Scientist: The target is a Reelin domain-containing protein from Daphnia, possibly just one domain of it: MLDSSFALLLMDRIATVHSLVYGTPTENCQSMLPQHDNYLPQWMDPSPYNLSASIILDSTSNSSDQYNVTLIAERRRTFKGFFIQARSLTDHKIIGSFDPVKDPDVAKLIDCPGGTQIQVSDLQNAATHVINYPKSVVNFVWKPPANFEGKFYFEATVVAEYKVFWTGIETPPFNITKTGQ

The starting design is a 63-residue minibinder: MVDRNKISSYQMLRVYDARKDKFTPKQKKLKEDLLKTKEGGYFSFRELNKFFRKNFPEFYPKQ

Co-folded model of the target and the binder:
Amino acid sequence: MLDSSFALLLMDRIATVHSLVYGTPTENCQSMLPQHDNYLPQWMDPSPYNLSASIILDSTSNSSDQYNVTLIAERRRTFKGFFIQARSLTDHKIIGSFDPVKDPDVAKLIDCPGGTQIQVSDLQNAATHVINYPKSVVNFVWKPPANFEGKFYFEATVVAEYKVFWTGIETPPFNITKTGQ
Amino acid sequence: MVDRNKISSYQMLRVYDARKDKFTPKQKKLKEDLLKTKEGGYFSFRELNKFFRKNFPEFYPKQ
């Protein structure tokens, strides 16, 4: 049968679908909601994916502490895509920036514009997947904007399959004060 | 502190705003009525899962 010609056409369609899951486009920055045929997020209790973060104490006495941010799958779960940002708890605007990724074959950083009325000039403020191969854990280092004070949290969207994803996966809030962290 | 078994009305509103053009008028009213019960508050994941799978089944793949 014309399998080679039909297979090439079919592979083009498969590649087109896979390109929709390679890295998160910037139009999803504000909503963090995948444009996947209008499917809704899975609202499970708890999510099978955990987002956590912990402060990294600055040994050089710089005023800006960094945060280790980890997204991990539970049990026998994996994820193919993800999108991670930090947000101010006060107005939910995207804040801060990520350090260069440790494994650029797995993850990349993108520049998300700030909120709807105020531009955030921080670059590399969102982390996403490069390819949609199954993953069990990803880790990043993030730092707040210069002179930031207030409460913030990390947020993730995690994609297990094209039709199956979770949004609104959050860390507990963190607080940065003038006299301390 | 954020309760890990809950999701905020902010997060729900974000999803609703991104999908509302695809909802029927009945579904829009059901979602708006749900949001009124928790103005500025939180919803449990169990509460949301039950609500959405019952009233918005076409937006989820079959298990």

Where do they meet?

Colleague: The binder's first and third helices and its tail cover a target loop bearing Leu33, Leu40 and Trp43. The first helix also reaches the target's Glu155 and Glu170. All structures and binding outcomes here are computed from models, not measured. Each candidate is compared with the parent, the best design so far.

Scientist: What happens with K22F in the first helix and Y60R in the tail?

Colleague: The candidate comes out behind in the prediction. Binder position 22 still touches target Asn38. Tyr60, however, lay against target Leu40 and hydrogen-bonded to Trp43 and the Pro41 backbone, whereas arginine finds no steady partner. A charged group probably suits this greasy patch poorly.

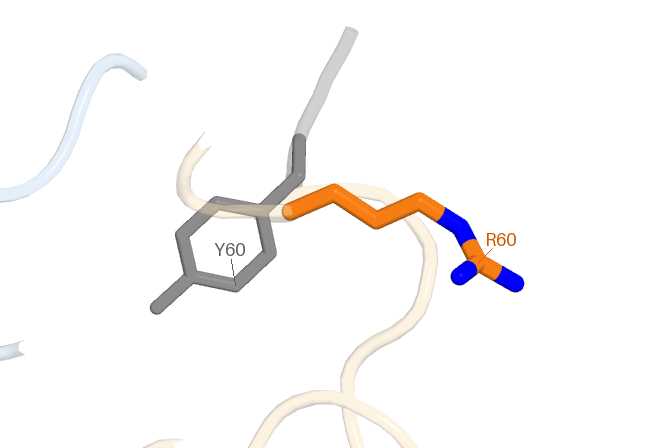
Y60R, with the old side chain gray and the new one orange; target residues, blue in close-ups, are too distant to appear here. In every panel, a dashed line is a polar contact in that particular model; the discussion ignores those that don't recur across predictions.

Scientist: And Y10D in the first helix with R46K in the third?

Colleague: Computed binding goes down. The binder's Tyr10 rested on target His92, a contact the short aspartate loses, and binder Arg14 drops its hydrogen bond to the target's Ser31 backbone. Position 46 only grazed target Asp45 before drifting clear, so Y10D seems the likelier cause.

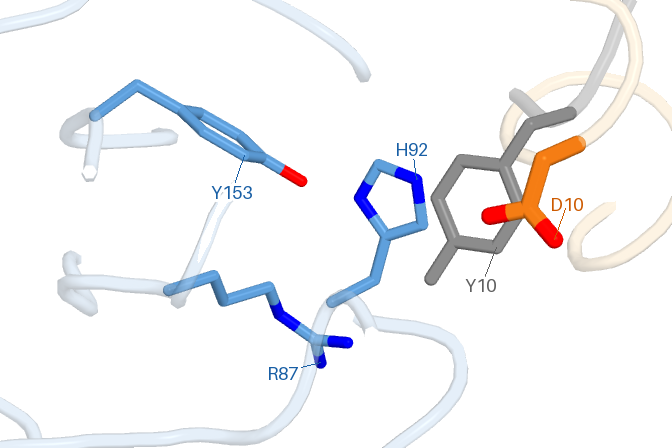
Y10D beside target Arg87, His92 and Tyr153.

Scientist: What about Q11H in the first helix and F56L in the tail?

Colleague: The modelled interface deteriorates. The binder's Gln11 hydrogen-bonded to both target Glu155 and Glu170, but the more rigid histidine bonds only to Glu170. Leucine also gives up Phe56's contact with target Leu40. Either loss could be responsible.

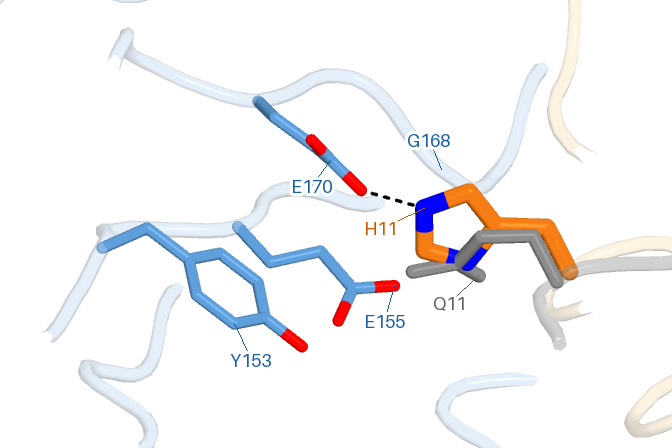
Q11H among target Tyr153, Glu155, Gly168 and Glu170.

Scientist: Suppose the binder takes R14L, F23Q and R53E.

Colleague: Predicted affinity falls sharply, and the binder cannot be placed reliably. In the parent, Arg14 forms a salt bridge with target Glu155 and bonds to the Ser31 backbone, despite the like charge of target Arg87 nearby. Leucine can do neither. Binder Arg53's bond to target Gln42 is also at stake, while Phe23 only brushed target Leu40.

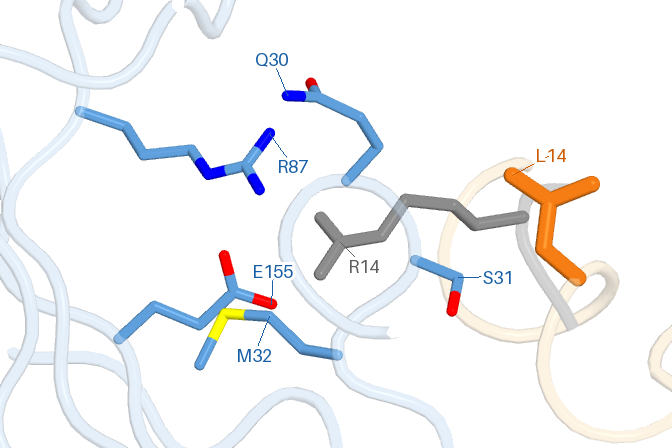
R14L, overlaid on the parent's pose, near target Ser31, Arg87 and Glu155.

Scientist: How about R14Y, with R4K near the binder's N-terminus?

Colleague: This comes out far behind in the prediction, with no trustworthy placement. Binder Arg4 hardly reached target Asn50, and lysine keeps its charge. Suspicion therefore falls on Tyr14, whose neutral ring cannot form a salt bridge with target Glu155.

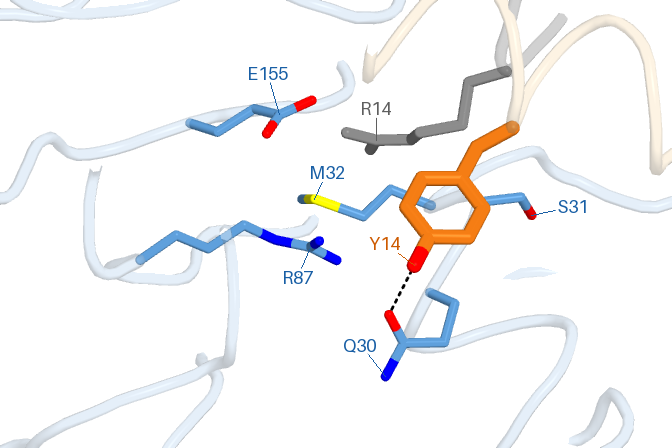
R14Y near target Ser31, Arg87 and Glu155.

Scientist: What do L48V in the third helix and Y60S do?

Colleague: They are expected to hurt, and the binding position becomes uncertain. Binder Leu48 and Tyr60 both contacted target Trp43, and Tyr60 also covered Leu40. Smaller side chains plausibly leave that hydrophobic surface poorly filled.

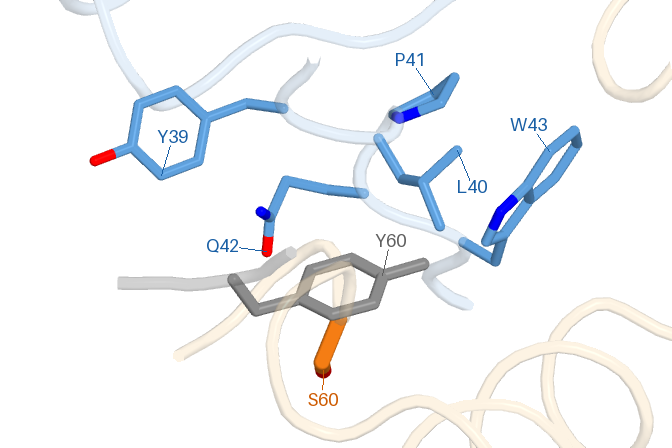
Y60S, overlaid on the parent's pose, beside target Leu40, Pro41 and Trp43.

Scientist: And R14N with F52L and R53N in the third helix?

Colleague: Computed binding goes down steeply, leaving no dependable model of the contacts. Asparagine is polar, but lacks the reach and charge that binder Arg14 offered target Glu155. The candidate also removes Phe52's ring from target Leu40 and Trp43 and shortens the partner of target Gln42, so blame cannot be assigned.

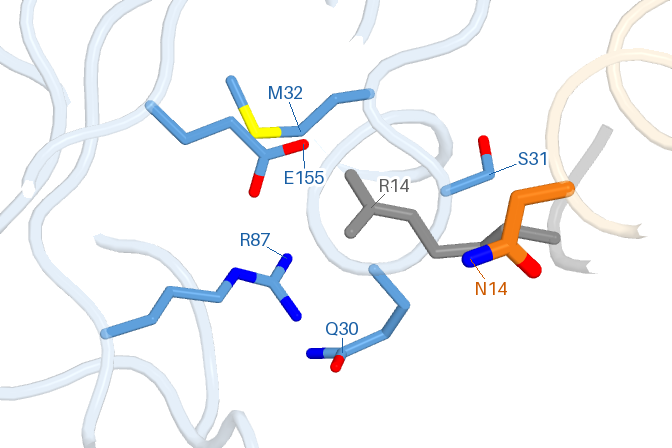
R14N, overlaid on the parent's pose, near target Ser31, Arg87 and Glu155.

Scientist: What about R4K, R46K and L48M together?

Colleague: The modelled interface improves, and this becomes the parent. Binder Lys4 hydrogen-bonds to target Asn50 and forms a salt bridge with Glu74, where arginine made only a glancing contact. Flexible Met48 retains leucine's contact with target Trp43, which binder Met12 now touches too. Lys46 has no steady partner, and Phe56 slips away from target Leu40. The new polar contacts may explain the gain, though no substitution is isolated.

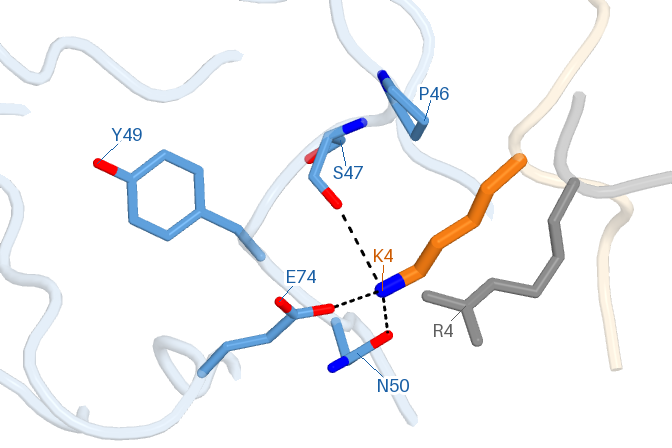
R4K near target Pro46, Asn50 and Glu74.

Scientist: From that parent, how do K4F and the tail substitution F59L fare?

Colleague: Predicted affinity falls a long way, and the pose is unreliable. Phenylalanine cannot reproduce binder Lys4's bonds to target Asn50 and Glu74. Binder Phe59 lay against target Asn38 and Leu40, with a backbone-to-backbone hydrogen bond to Leu40. Leucine could make that bond in principle, but the ring may help position it.

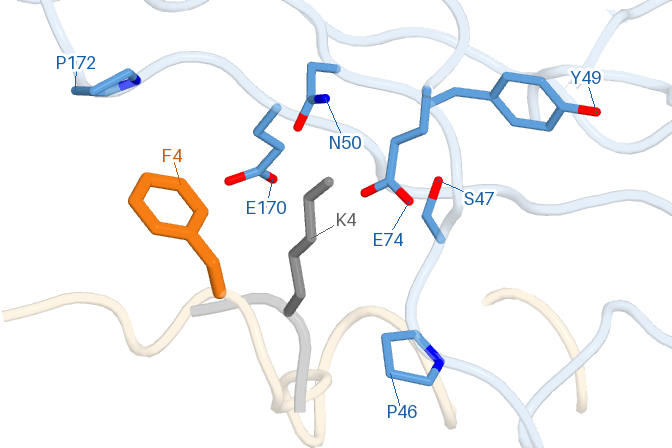
K4F, overlaid on the parent's pose, near target Asn50 and Glu74.

Scientist: And M12L in the first helix, with N5S and G40S in the binder's loops?

Colleague: That combination is expected to hurt, though the contacts don't show why. Binder Leu12 touches target Trp43 as methionine did, position 5 stays marginal, and position 40 has no steady target contact either way.

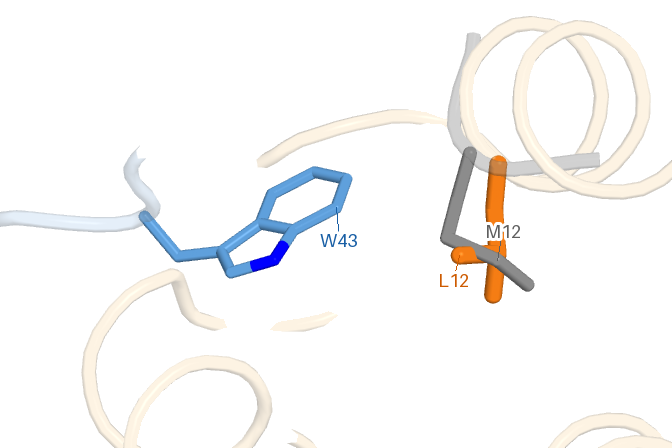
M12L beside target Trp43.

Scientist: Now take Y10K and R19V in the first helix, with F45S in the third.

Colleague: The candidate lands far behind in the prediction. Binder Arg19 hydrogen-bonded to the target backbone at Pro34, Gln35, Asn38 and Tyr39, which valine's side chain cannot do. Ser45 only skims target Trp43, where phenylalanine fitted against it, and binder Met48 loses that tryptophan too. Lys10 keeps target His92 and gains a bond to Tyr153 and a salt bridge with Glu170, apparently too little compensation.

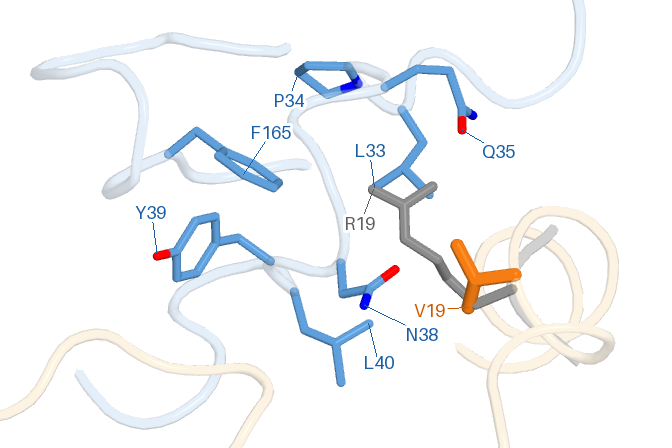
R19V beside target Leu33, Pro34, Gln35, Asn38, Tyr39 and Leu40.

Scientist: What if the tail takes F59Y, Y60M and P61E?

Colleague: Computed binding is about level, so the parent stays. Binder Tyr59 preserves phenylalanine's contacts. Met60 keeps target Leu40 but loses Trp43, and Glu61 keeps Pro61's contact with target Lys163 but not Tyr39. Given the arginine and serine candidates, hydrophobic bulk at position 60 may matter more than hydrogen bonding.

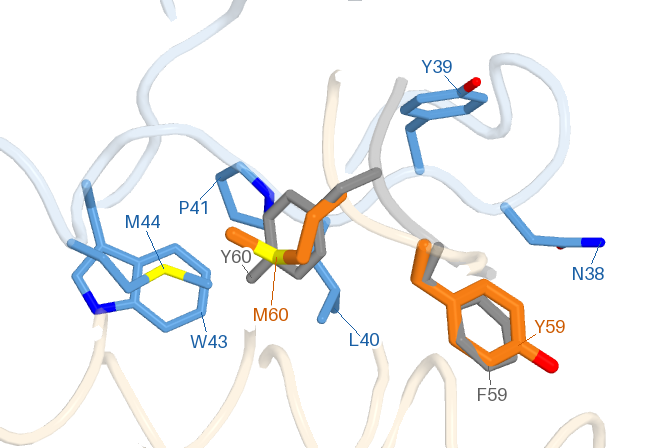
Y60M and F59Y near target Asn38, Leu40 and Trp43.

Scientist: How about R19E and K22I?

Colleague: The modelled interface deteriorates severely, with no convincing placement. Backbone carbonyls accept hydrogen bonds, so the target loop suits binder Arg19, a donor, and probably repels glutamate. Replacing binder Lys22, which touched target Asn38, may contribute.

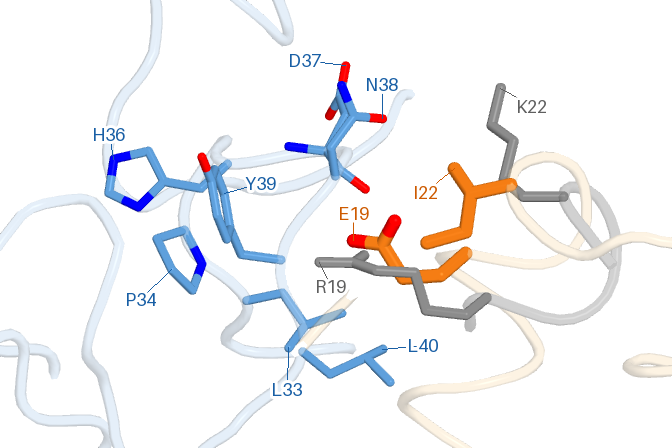
R19E and K22I along the target loop from Leu33 to Leu40.

Scientist: And V15M in the first helix with P61R?

Colleague: Predicted affinity drops heavily. Binder Val15 nestled among target Leu33, Pro41 and Trp43. Methionine loses Leu33, and nearby binder Arg19 loses its bonds to target Gln35 and Asn38, suggesting that the longer side chain disturbs the fit. Arg61 also abandons proline's contacts with target Tyr39 and Lys163, perhaps repelled by the lysine.

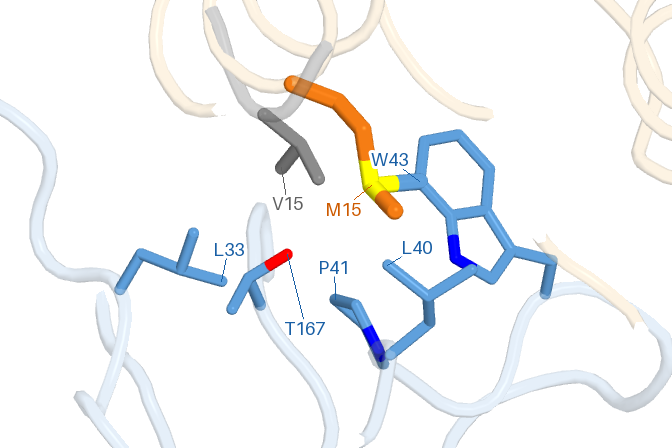
V15M among target Leu33, Pro41 and Trp43.

Scientist: What comes of R14V, F56H and F59L?

Colleague: They are expected to hurt badly, and the pose is again in doubt. Valine cannot supply binder Arg14's bonds to target Ser31 and Glu155, and Leu59 removes the ring beside target Leu40. Phe56 only grazes Leu40 in this parent, so its replacement probably matters less.

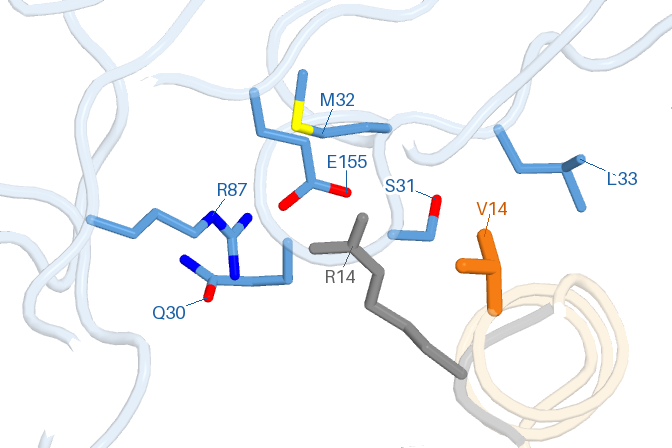
R14V near target Ser31, Arg87 and Glu155.

Scientist: And N5S with F45L?

Colleague: This comes out ahead in the prediction and becomes the parent. Binder Leu45 keeps phenylalanine's contact with target Trp43 while trading Pro46 for Asp45, and binder Phe56 settles back against target Leu40. Ser5 remains peripheral, as asparagine was. Unlike the earlier serine at 45, leucine keeps a hydrophobic surface there and may fit better than the ring, although both substitutions could contribute.

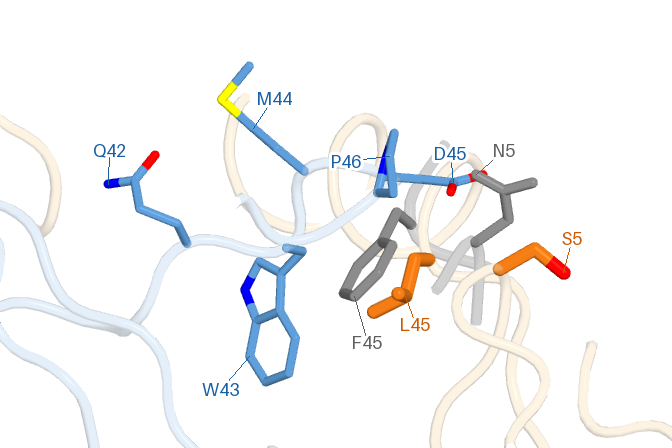
F45L and N5S near target Trp43, Asp45 and Pro46.

Scientist: What do Y10L and V15L do to that parent?

Colleague: Computed binding goes down markedly. Binder Leu10 still touches target His92, but Leu15 trades target Pro41 for Leu40. Binder Gln11 shifts from target Glu170 toward Trp43 and Thr167, and Arg14 loses its bond to target Ser31, though Lys4 gains a salt bridge with target Glu74. As with methionine, extra bulk at 15 may displace the helix, but Y10L could share the blame.

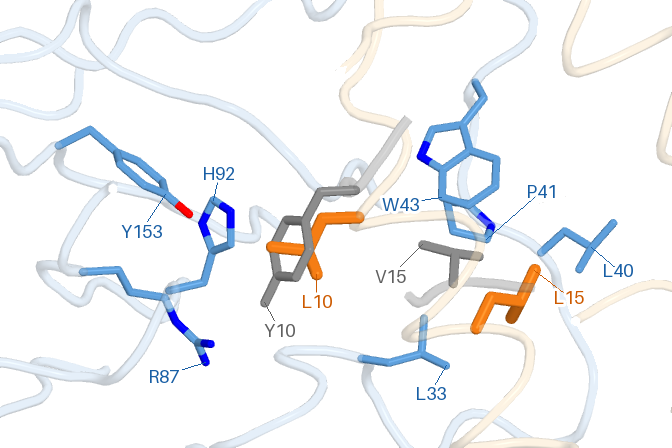
V15L and Y10L near target Leu33, Leu40, Trp43 and His92.

Scientist: Which design is best overall?

Colleague: The one carrying R4K, N5S, F45L, R46K and L48M. It is far ahead of the start in the prediction, with a confidently modelled interface: MVDKSKISSYQMLRVYDARKDKFTPKQKKLKEDLLKTKEGGYFSLKEMNKFFRKNFPEFYPKQ

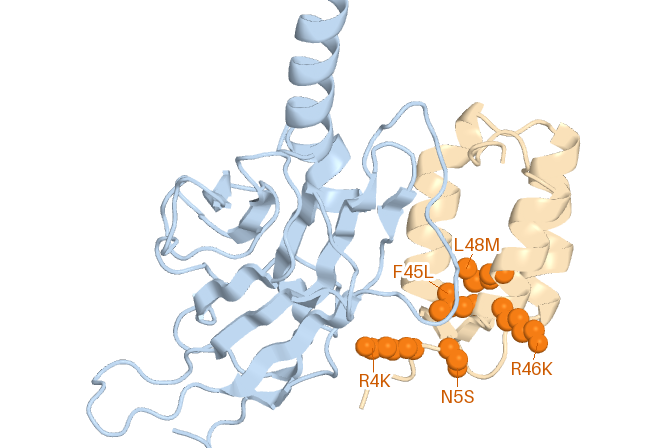
The final complex, with the target pale blue, the binder pale orange and the substituted side chains as orange spheres.

Scientist: So what does this target want from a binder?

Colleague: The predictions favor hydrophobic cover for its Leu40 and Trp43, with polar anchors around it, though grouped substitutions make each preference an inference. On the binder, that means a compact valine at 15, leucine at 45, methionine at 48, phenylalanine at 52, an aromatic ring at 59 and a sizeable hydrophobic side chain at 60.

The favored anchors are binder Arg14 for target Glu155 and Ser31, Arg19 for the target loop's backbone, Gln11 for both target glutamates and Lys4 for target Asn50, with Tyr10 against target His92. The predictions argue against replacing either anchoring arginine, enlarging position 15, putting leucine at 59, or putting serine at 45 or 60 or arginine at 60 or 61.